# Designing a minibinder against a PadR N-terminal domain-containing protein

The target, transcription regulator PadR N-terminal domain-containing protein: MMNIEEYMKTEITNKLISTPMKLLLIIGLLYEETQEWPGVSEIYTQINRNTHVWYNWQDFFLQQGLIEIKETKSAVGSTKKIVILTEKGRKIYELLKDCMDRLALIENEK

The starting design, a 77-residue minibinder: DKKKKKEDLELLQILKKLRAAFRELFREAIRRIRRMIRRRRGRRRFRYLFRNLREFFFDFYRFLDKTIKIIKKKLKK

Here is the predicted structure of the unmutated complex.
């Protein structure tokens, strides 16, 4: 299974899928690697700290029921926002990931 | 060659499932936004939601359709 760093380097991720699908992929991949839902700061790391990319889509994901946001306390006591895929969001993520895995396997030029 | 044809068929099925899921998600998204507009008239935020709706569904849906057509053509040869 590829880790998130390997996924984010693929041509498919960078040239073929749309930005919001990339964001959903990031959330799910971070969960699968750490078994914890990511904080917004961890998502920023995967998009080269372009915070506008996330905030452009956060409200849409919330309004469409694709994510939930939960506030928790960090070790230092500050508020941390955790991004959670809903059941609906997970269904989309799973189909997207399966599609990308198979596209990576089907490359004819190897 | 038989292995690659089987892989293409499996990818086609997954692409069709994803396309169907997006079609349903699009219909639900339109209904949710229309309800929000009726309750909160004149809010600029709704324009951003429609723009995001268009970007979320049209670009990715177009990618799915193009890829499905390519795989179908490959399988037909």
């Amino acid at each position: 299974m590829m880790n998130i760093e390997e996924y984010m380097k693929t041509e498919i991720t960078n040239k073929l899928i749309s930005t919001p699908m990339k964001l959903l992929l990031i959330i799910g991949l971070l969960y699968e690697e750490t078994q914890e839902w990511p904080g917004v700061s961890e998502i920023y790391t995967q998009i080269n700290r372009n915070t506008h990319v996330w905030y452009n889509w956060q409200d849409f994901f919330l309004q469409q029921g694709l994510i939930e946001i939960k506030e928790t306390k960090s070790a230092v006591g500050s508020t941390k926002k955790i991004v959670i895929l809903t059941e609906k969001g997970r269904k989309i993520y799973e189909l997207l990931k399966d599609c990308m895995d198979r596209l990576a396997l089907i490359e004819n030029e190897k | 060659d038989k292995k690659k044809k089987k892989e293409d068929l499996e990818l086609l099925q997954i692409l069709k499932k994803l396309r169907a899921a997006f079609r349903e998600l699009f219909r639900e998204a339109i209904r949710r936004i229309r309800r929000m507009i009726r309750r909160r008239r004149g809010r600029r935020r709704f324009r951003y939601l429609f723009r995001n709706l268009r970007e979320f569904f049209f670009d990715f849906y177009r990618f799915l359709d193009k890829t499905i057509k390519i795989i179908k053509k490959k399988l037909k040869k």

The site is mostly helical. The binder's first helix runs along target residues Lys88, Ile92, Leu95, Cys99 and Arg102, while its second helix lies against Leu16, Pro20, Met21, Trp57 and Phe60. All structures and binding effects described here come from computation, and none has been measured.

Each candidate carries one swap and is compared with the parent sequence, meaning the best design up to that point.

## L49M

What happens when methionine replaces Leu49 in the binder's second helix?

Predicted binding is essentially unchanged. The leucine only grazes the target's Phe60 and Gln63, while methionine rests more fully against Gln63. A little extra contact with this polar side chain seems to be worth little, and the parent sequence keeps leucine.

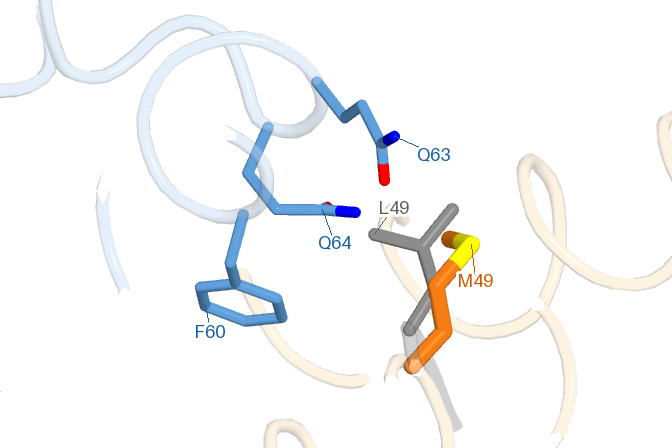
L49M beside target Phe60, Gln63 and Gln64, with the old side chain in gray, the new one in orange and target residues in blue. Only one of the repeated predictions is pictured each time, with dashes for its possible hydrogen bonds; a bond that most other predictions lack is treated as absent in the text.

## E28M

How does methionine fare in place of Glu28 in the first helix?

Predicted binding is sharply reduced. The glutamate forms a salt bridge with the target's Lys88, which uncharged methionine cannot do. This candidate cannot be placed reliably on the target, so its contacts are unknown, but losing the charge pair is a plausible cause. Glu28 stays.

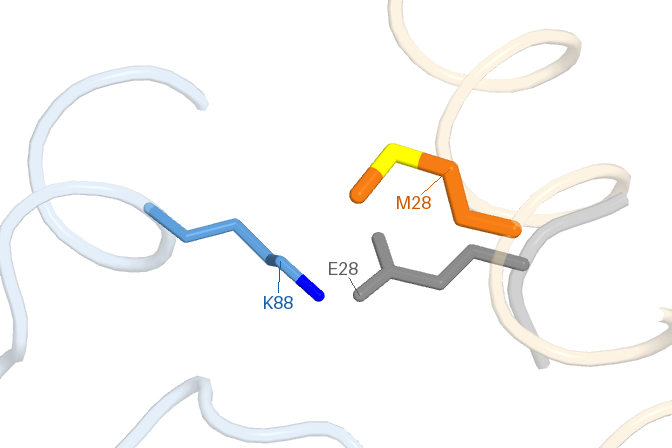
E28M shown with target Lys88.

## F22M

What about methionine for Phe22, in the middle of the first helix?

This swap improves predicted binding. Both side chains lie against the target's Met21 and Ile92, so their partners alone do not explain the gain. A flexible chain may fit this nonpolar patch more comfortably than a rigid ring. Elsewhere, binder Phe56 reaches target Phe61, and binder Met36 leaves target Gln63. F22M enters the parent sequence.

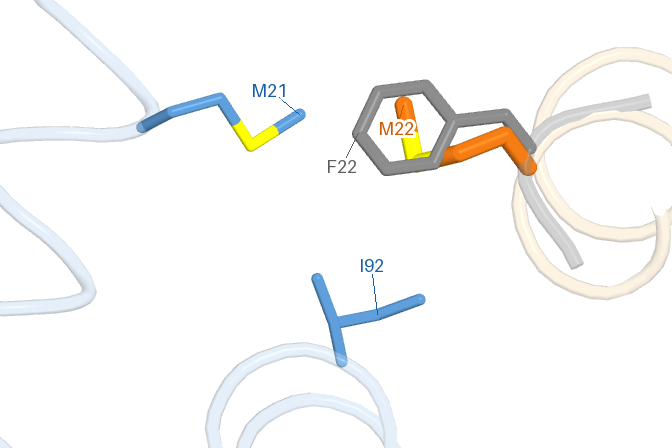
F22M next to target Met21 and Ile92.

## D8L

What does leucine do in place of Asp8, near the start of the first helix?

Predicted binding is improved. Aspartate makes only glancing contact with the target's Ile106, whereas leucine settles against it. Giving that nonpolar residue a nonpolar partner probably extends the hydrophobic interface. Contacts also shift along the second helix, where binder Asp59 and Lys66 now meet target Ser18 and Leu16, respectively. D8L is carried forward alongside F22M.

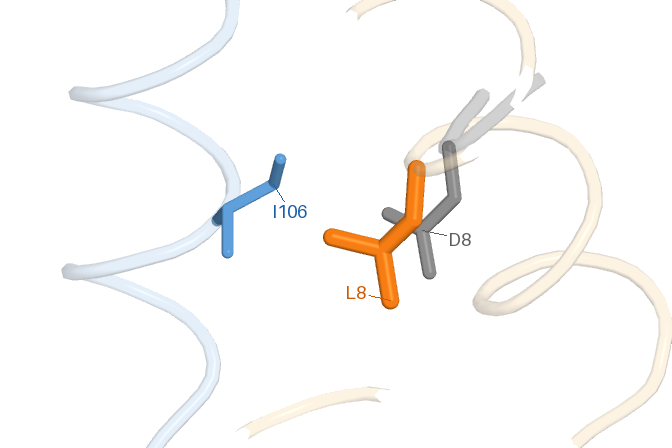
D8L alongside target Ile106.

## F56Y

What follows from adding a hydroxyl to Phe56 in the second helix?

The result is a large reduction in predicted binding. Phenylalanine nestles among the target's Pro20, Met21, Trp57 and Phe60, but tyrosine retains only Trp57, and the binder sits differently. The hydroxyl is probably hard to accommodate in such nonpolar surroundings. The swap is dropped.

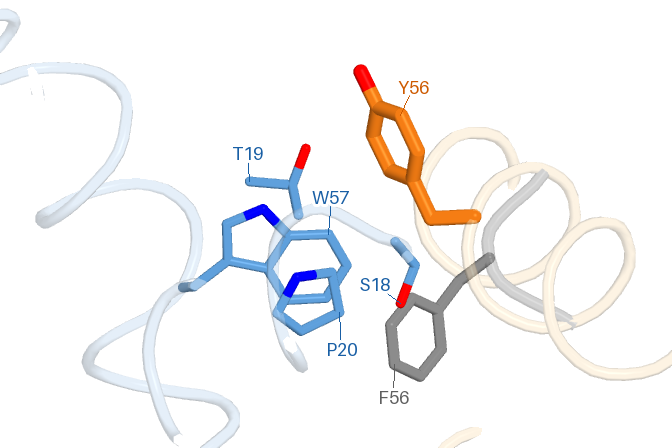
F56Y with target Ser18, Thr19, Pro20 and Trp57, the old binder overlaid on the new pose.

## E7R

How does reversing the charge at the binder's Glu7 play out?

It makes no real difference to predicted binding. The glutamate sits near the like-charged Glu109 of the target, and arginine turns that pairing into a salt bridge. At the edge of the site, water may screen these charges enough that neither arrangement matters much. The parent sequence retains Glu7.

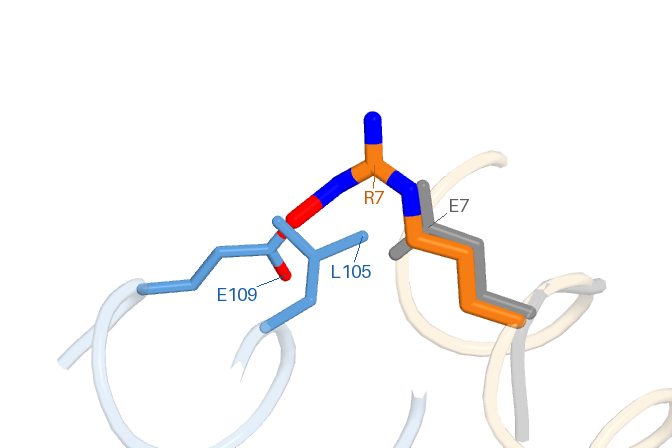
E7R near target Leu105 and Glu109.

## L53A

What is the effect of shortening Leu53 to alanine in the second helix?

Predicted binding is reduced. Alanine still touches the target's Phe60, as leucine does, but a methyl group presumably covers less of the ring. The first helix also trades contacts, with binder Ile14 leaving target Asp98 and binder Leu25 moving from target Leu66 to Lys88 and Ile92. Leucine is kept.

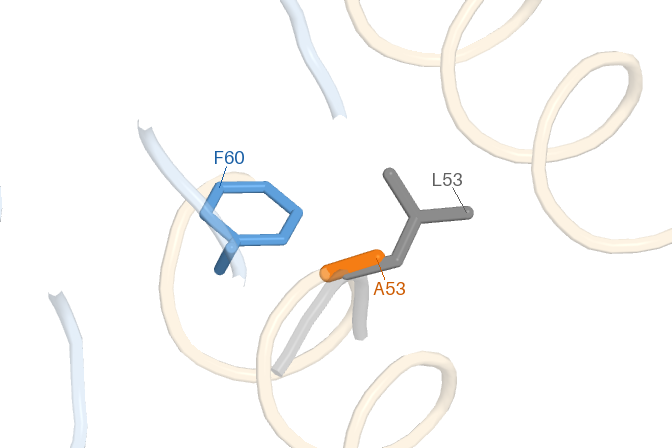
L53A against target Phe60.

## A29G

What comes of replacing Ala29 with glycine in the first helix?

This candidate shows reduced predicted binding. Either residue just brushes the target's Gln64, so direct contacts offer no explanation. Glycine makes a backbone more flexible and may weaken the helix right beside binder Glu28. The parent sequence keeps alanine.

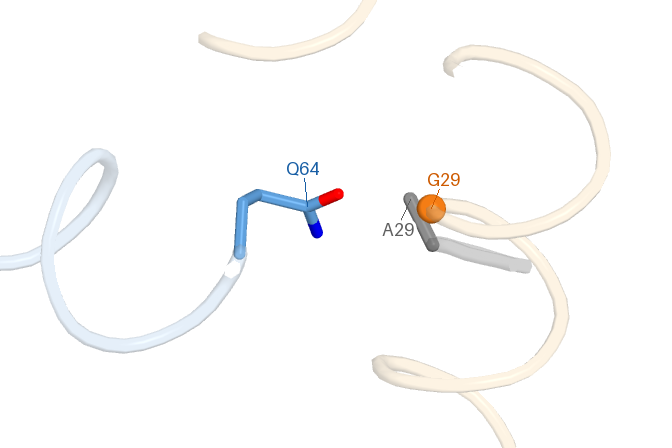
A29G close to target Gln64.

## F63W

How does tryptophan compare with Phe63 in the second helix?

Predicted binding stays about level. Phenylalanine contacts the target's Leu16 and Ile17, while the larger ring keeps Leu16 and exchanges Ile17 for Leu103. One nonpolar contact seems to substitute for another, with mixed gains and losses elsewhere. The swap is not adopted.

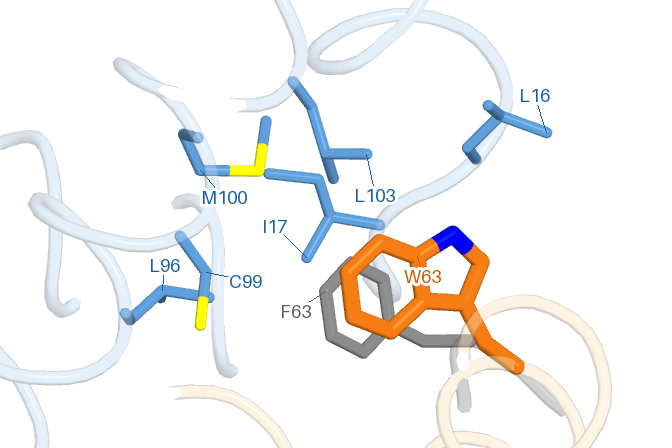
F63W among target Leu16, Ile17, Leu96, Cys99, Met100 and Leu103.

## F63Y

And how does tyrosine compare at the same position?

With tyrosine, predicted binding is reduced. The ring still meets the target's Leu16 and Ile17, although binder Lys66 loses its contact with target Leu16. Since the bulkier tryptophan is tolerated, size is an unlikely cause. More probably, the hydroxyl is poorly suited to this hydrophobic patch. Phe63 remains.

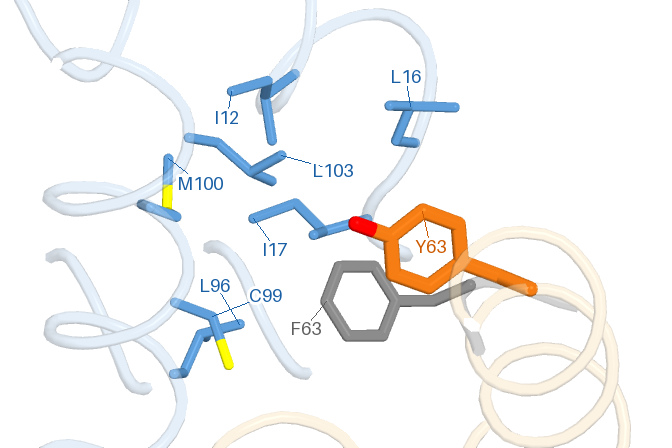
F63Y with target Ile12, Leu16, Ile17, Leu96, Cys99, Met100 and Leu103.

## L49H

What does histidine bring to the binder's position 49?

There is no appreciable change in predicted binding. In the current parent sequence, leucine rests against the target's Gln63, and histidine keeps that contact while adding a hydrogen bond. The bond may merely replace one that Gln63 would make with water. Together with L49M, this suggests a tolerant position, and leucine stays.

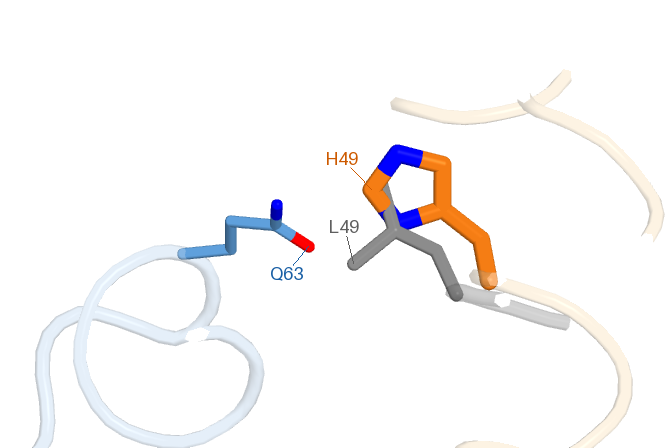
L49H beside target Gln63.

## M22P

What happens with proline in place of Met22 in the first helix?

The swap reduces predicted binding. Methionine leans on the target's Ile92, whereas proline has no lasting contact with the target. The binder also shifts, and its Ile14 comes away from target Asp98, Cys99 and Arg102. Proline lacks the backbone NH that a helix uses for hydrogen bonding, so distortion may spread the damage. Met22 is retained.

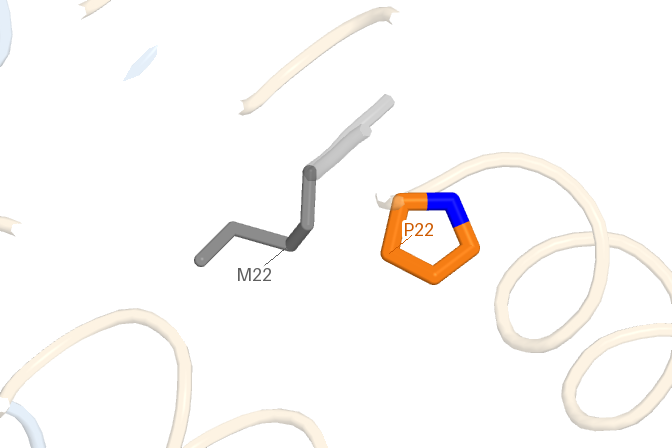
M22P with the old binder overlaid on the new pose and no target residue near enough to be drawn.

## L18F

How does phenylalanine do in place of Leu18 in the first helix?

Predicted binding is improved by this swap. Leucine contacts the target's Leu95, and the ring reaches Leu96 as well, probably filling nonpolar space that leucine leaves open. Binder Lys17 gives up its contact with target Leu95, while binder Leu25 gains one with target Lys88. L18F joins D8L and F22M in the parent sequence.

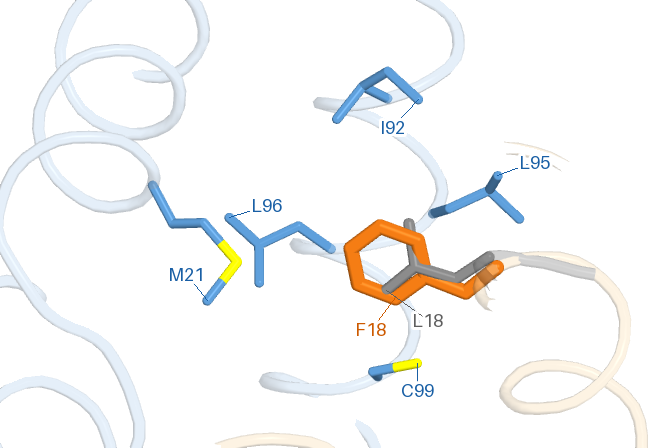
L18F among target Met21, Ile92, Leu95, Leu96 and Cys99.

## L11D

What does aspartate do at Leu11 in the first helix?

Predicted binding is greatly reduced. Leucine fits against the target's Cys99, Arg102 and Leu103, while aspartate keeps only Arg102, forming a salt bridge with it. Meanwhile, binder Glu10 loses its own bridge to that arginine, and binder Leu8 and Ile14 part from target Ile106 and Cys99, respectively. The new charge pair apparently cannot make up for the disrupted hydrophobic cluster. Leu11 stays.

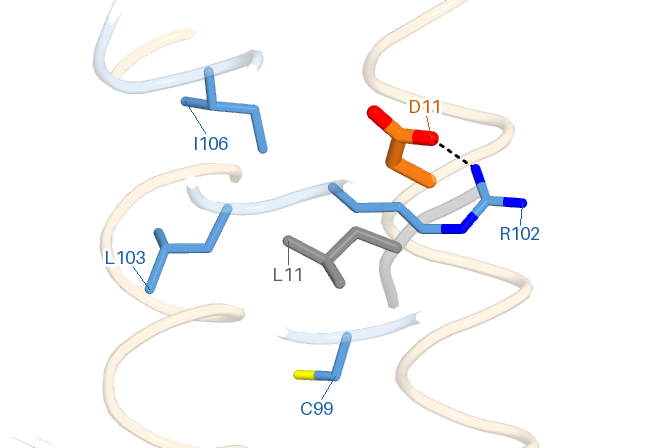
L11D with target Cys99, Arg102, Leu103 and Ile106.

## T67I

What is the result of exchanging Thr67 for isoleucine in the second helix?

Here predicted binding is reduced. Threonine sits against the target's Leu103, but isoleucine only skims Leu103 and Leu16. Nonpolar neighbors would seem to suit isoleucine, yet its larger branched shape may fit the space less well. The parent sequence keeps threonine.

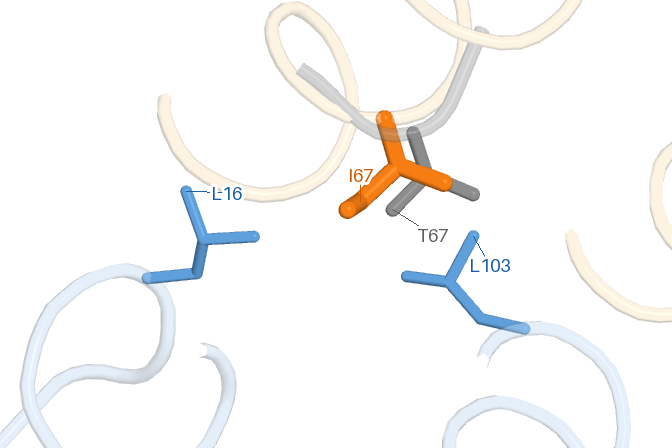
T67I near target Leu16 and Leu103.

## F18W

How does tryptophan fare in place of the binder's Phe18?

Predicted binding is effectively unchanged. Phenylalanine touches the target's Leu95 and Leu96, whereas tryptophan keeps Leu95, lets go of Leu96 and reaches Lys91 and Ile92. Binder Leu11 and Ile14 lose some contacts too, so the extra bulk seems to redistribute the interface without a net benefit. Phe18 is kept.

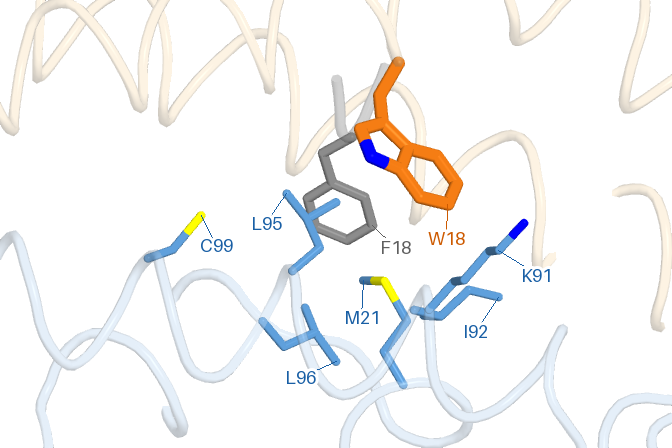
F18W surrounded by target Met21, Lys91, Ile92, Leu95, Leu96 and Cys99.

## E28W

What about tryptophan at the binder's Glu28?

This candidate's predicted binding is severely reduced. The ring lies against the target's Gln64 and Lys88, but the salt bridge to Lys88 is gone, and binder Arg32 loses contact with target Gln64. Methionine and tryptophan differ in shape but both remove the negative charge, which points to that charge as the important feature. Glu28 remains.

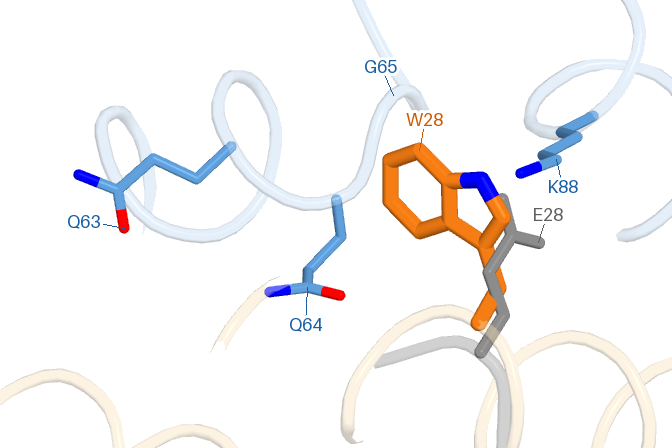
E28W with target Gln63, Gln64, Gly65 and Lys88.

## F56Y with Phe18 present

What does tyrosine at position 56 do now that the parent sequence includes L18F?

Predicted binding is again much reduced. This time tyrosine keeps phenylalanine's contacts with the target's Pro20, Met21, Trp57 and Phe60, losing Leu24, while binder Lys66 leaves target Leu16. A large penalty even with the ring mostly in place supports the inference that the pocket disfavors the hydroxyl itself. Phe56 stays.

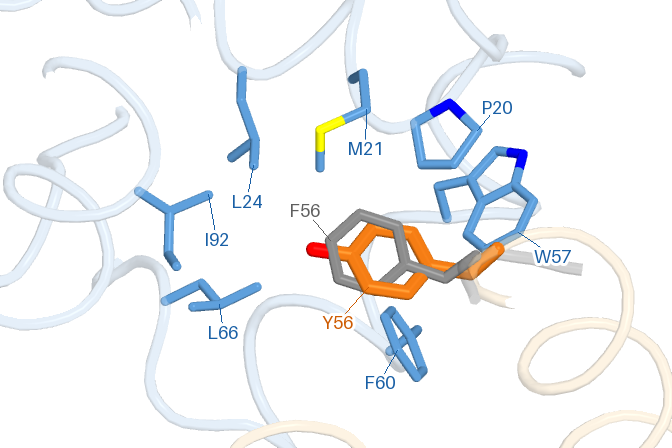
F56Y among target Pro20, Met21, Leu24, Trp57, Phe60, Leu66 and Ile92.

## The resulting design

The best design carries D8L/L18F/F22M, all in the first helix. Its predicted binding is greatly improved over the starting design, and its interface is modelled with confidence.

Its sequence: DKKKKKELLELLQILKKFRAAMRELFREAIRRIRRMIRRRRGRRRFRYLFRNLREFFFDFYRFLDKTIKIIKKKLKK

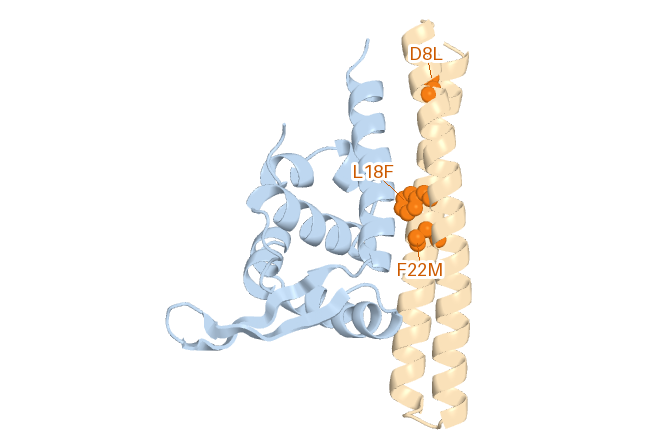
The whole final complex, with the target in pale blue, the binder in pale orange and the side chains that differ from the start as orange spheres.

## What this target wants from a binder

Along the binder's first helix, the predictions favor a nonpolar stripe: Leu8 against target Ile106, Leu11 against Cys99 and Leu103, an aromatic ring at 18 against Leu95, and flexible Met22 against Ile92. Beyond that stripe, they strongly favor a negative charge at binder position 28, opposite target Lys88.

On the second helix, they favor phenylalanine at 56 in the pocket around target Pro20, Met21, Trp57 and Phe60, and leucine over alanine at 53. Position 63 accepts phenylalanine or tryptophan near target Leu16, while position 67 prefers threonine to isoleucine beside target Leu103. Binder positions 7 and 49 look permissive, and an added salt bridge or hydrogen bond there brings no clear predicted gain.

The predictions argue against tyrosine at binder positions 56 and 63, aspartate at 11, an uncharged residue at 28, and helix-weakening proline at 22 or glycine at 29.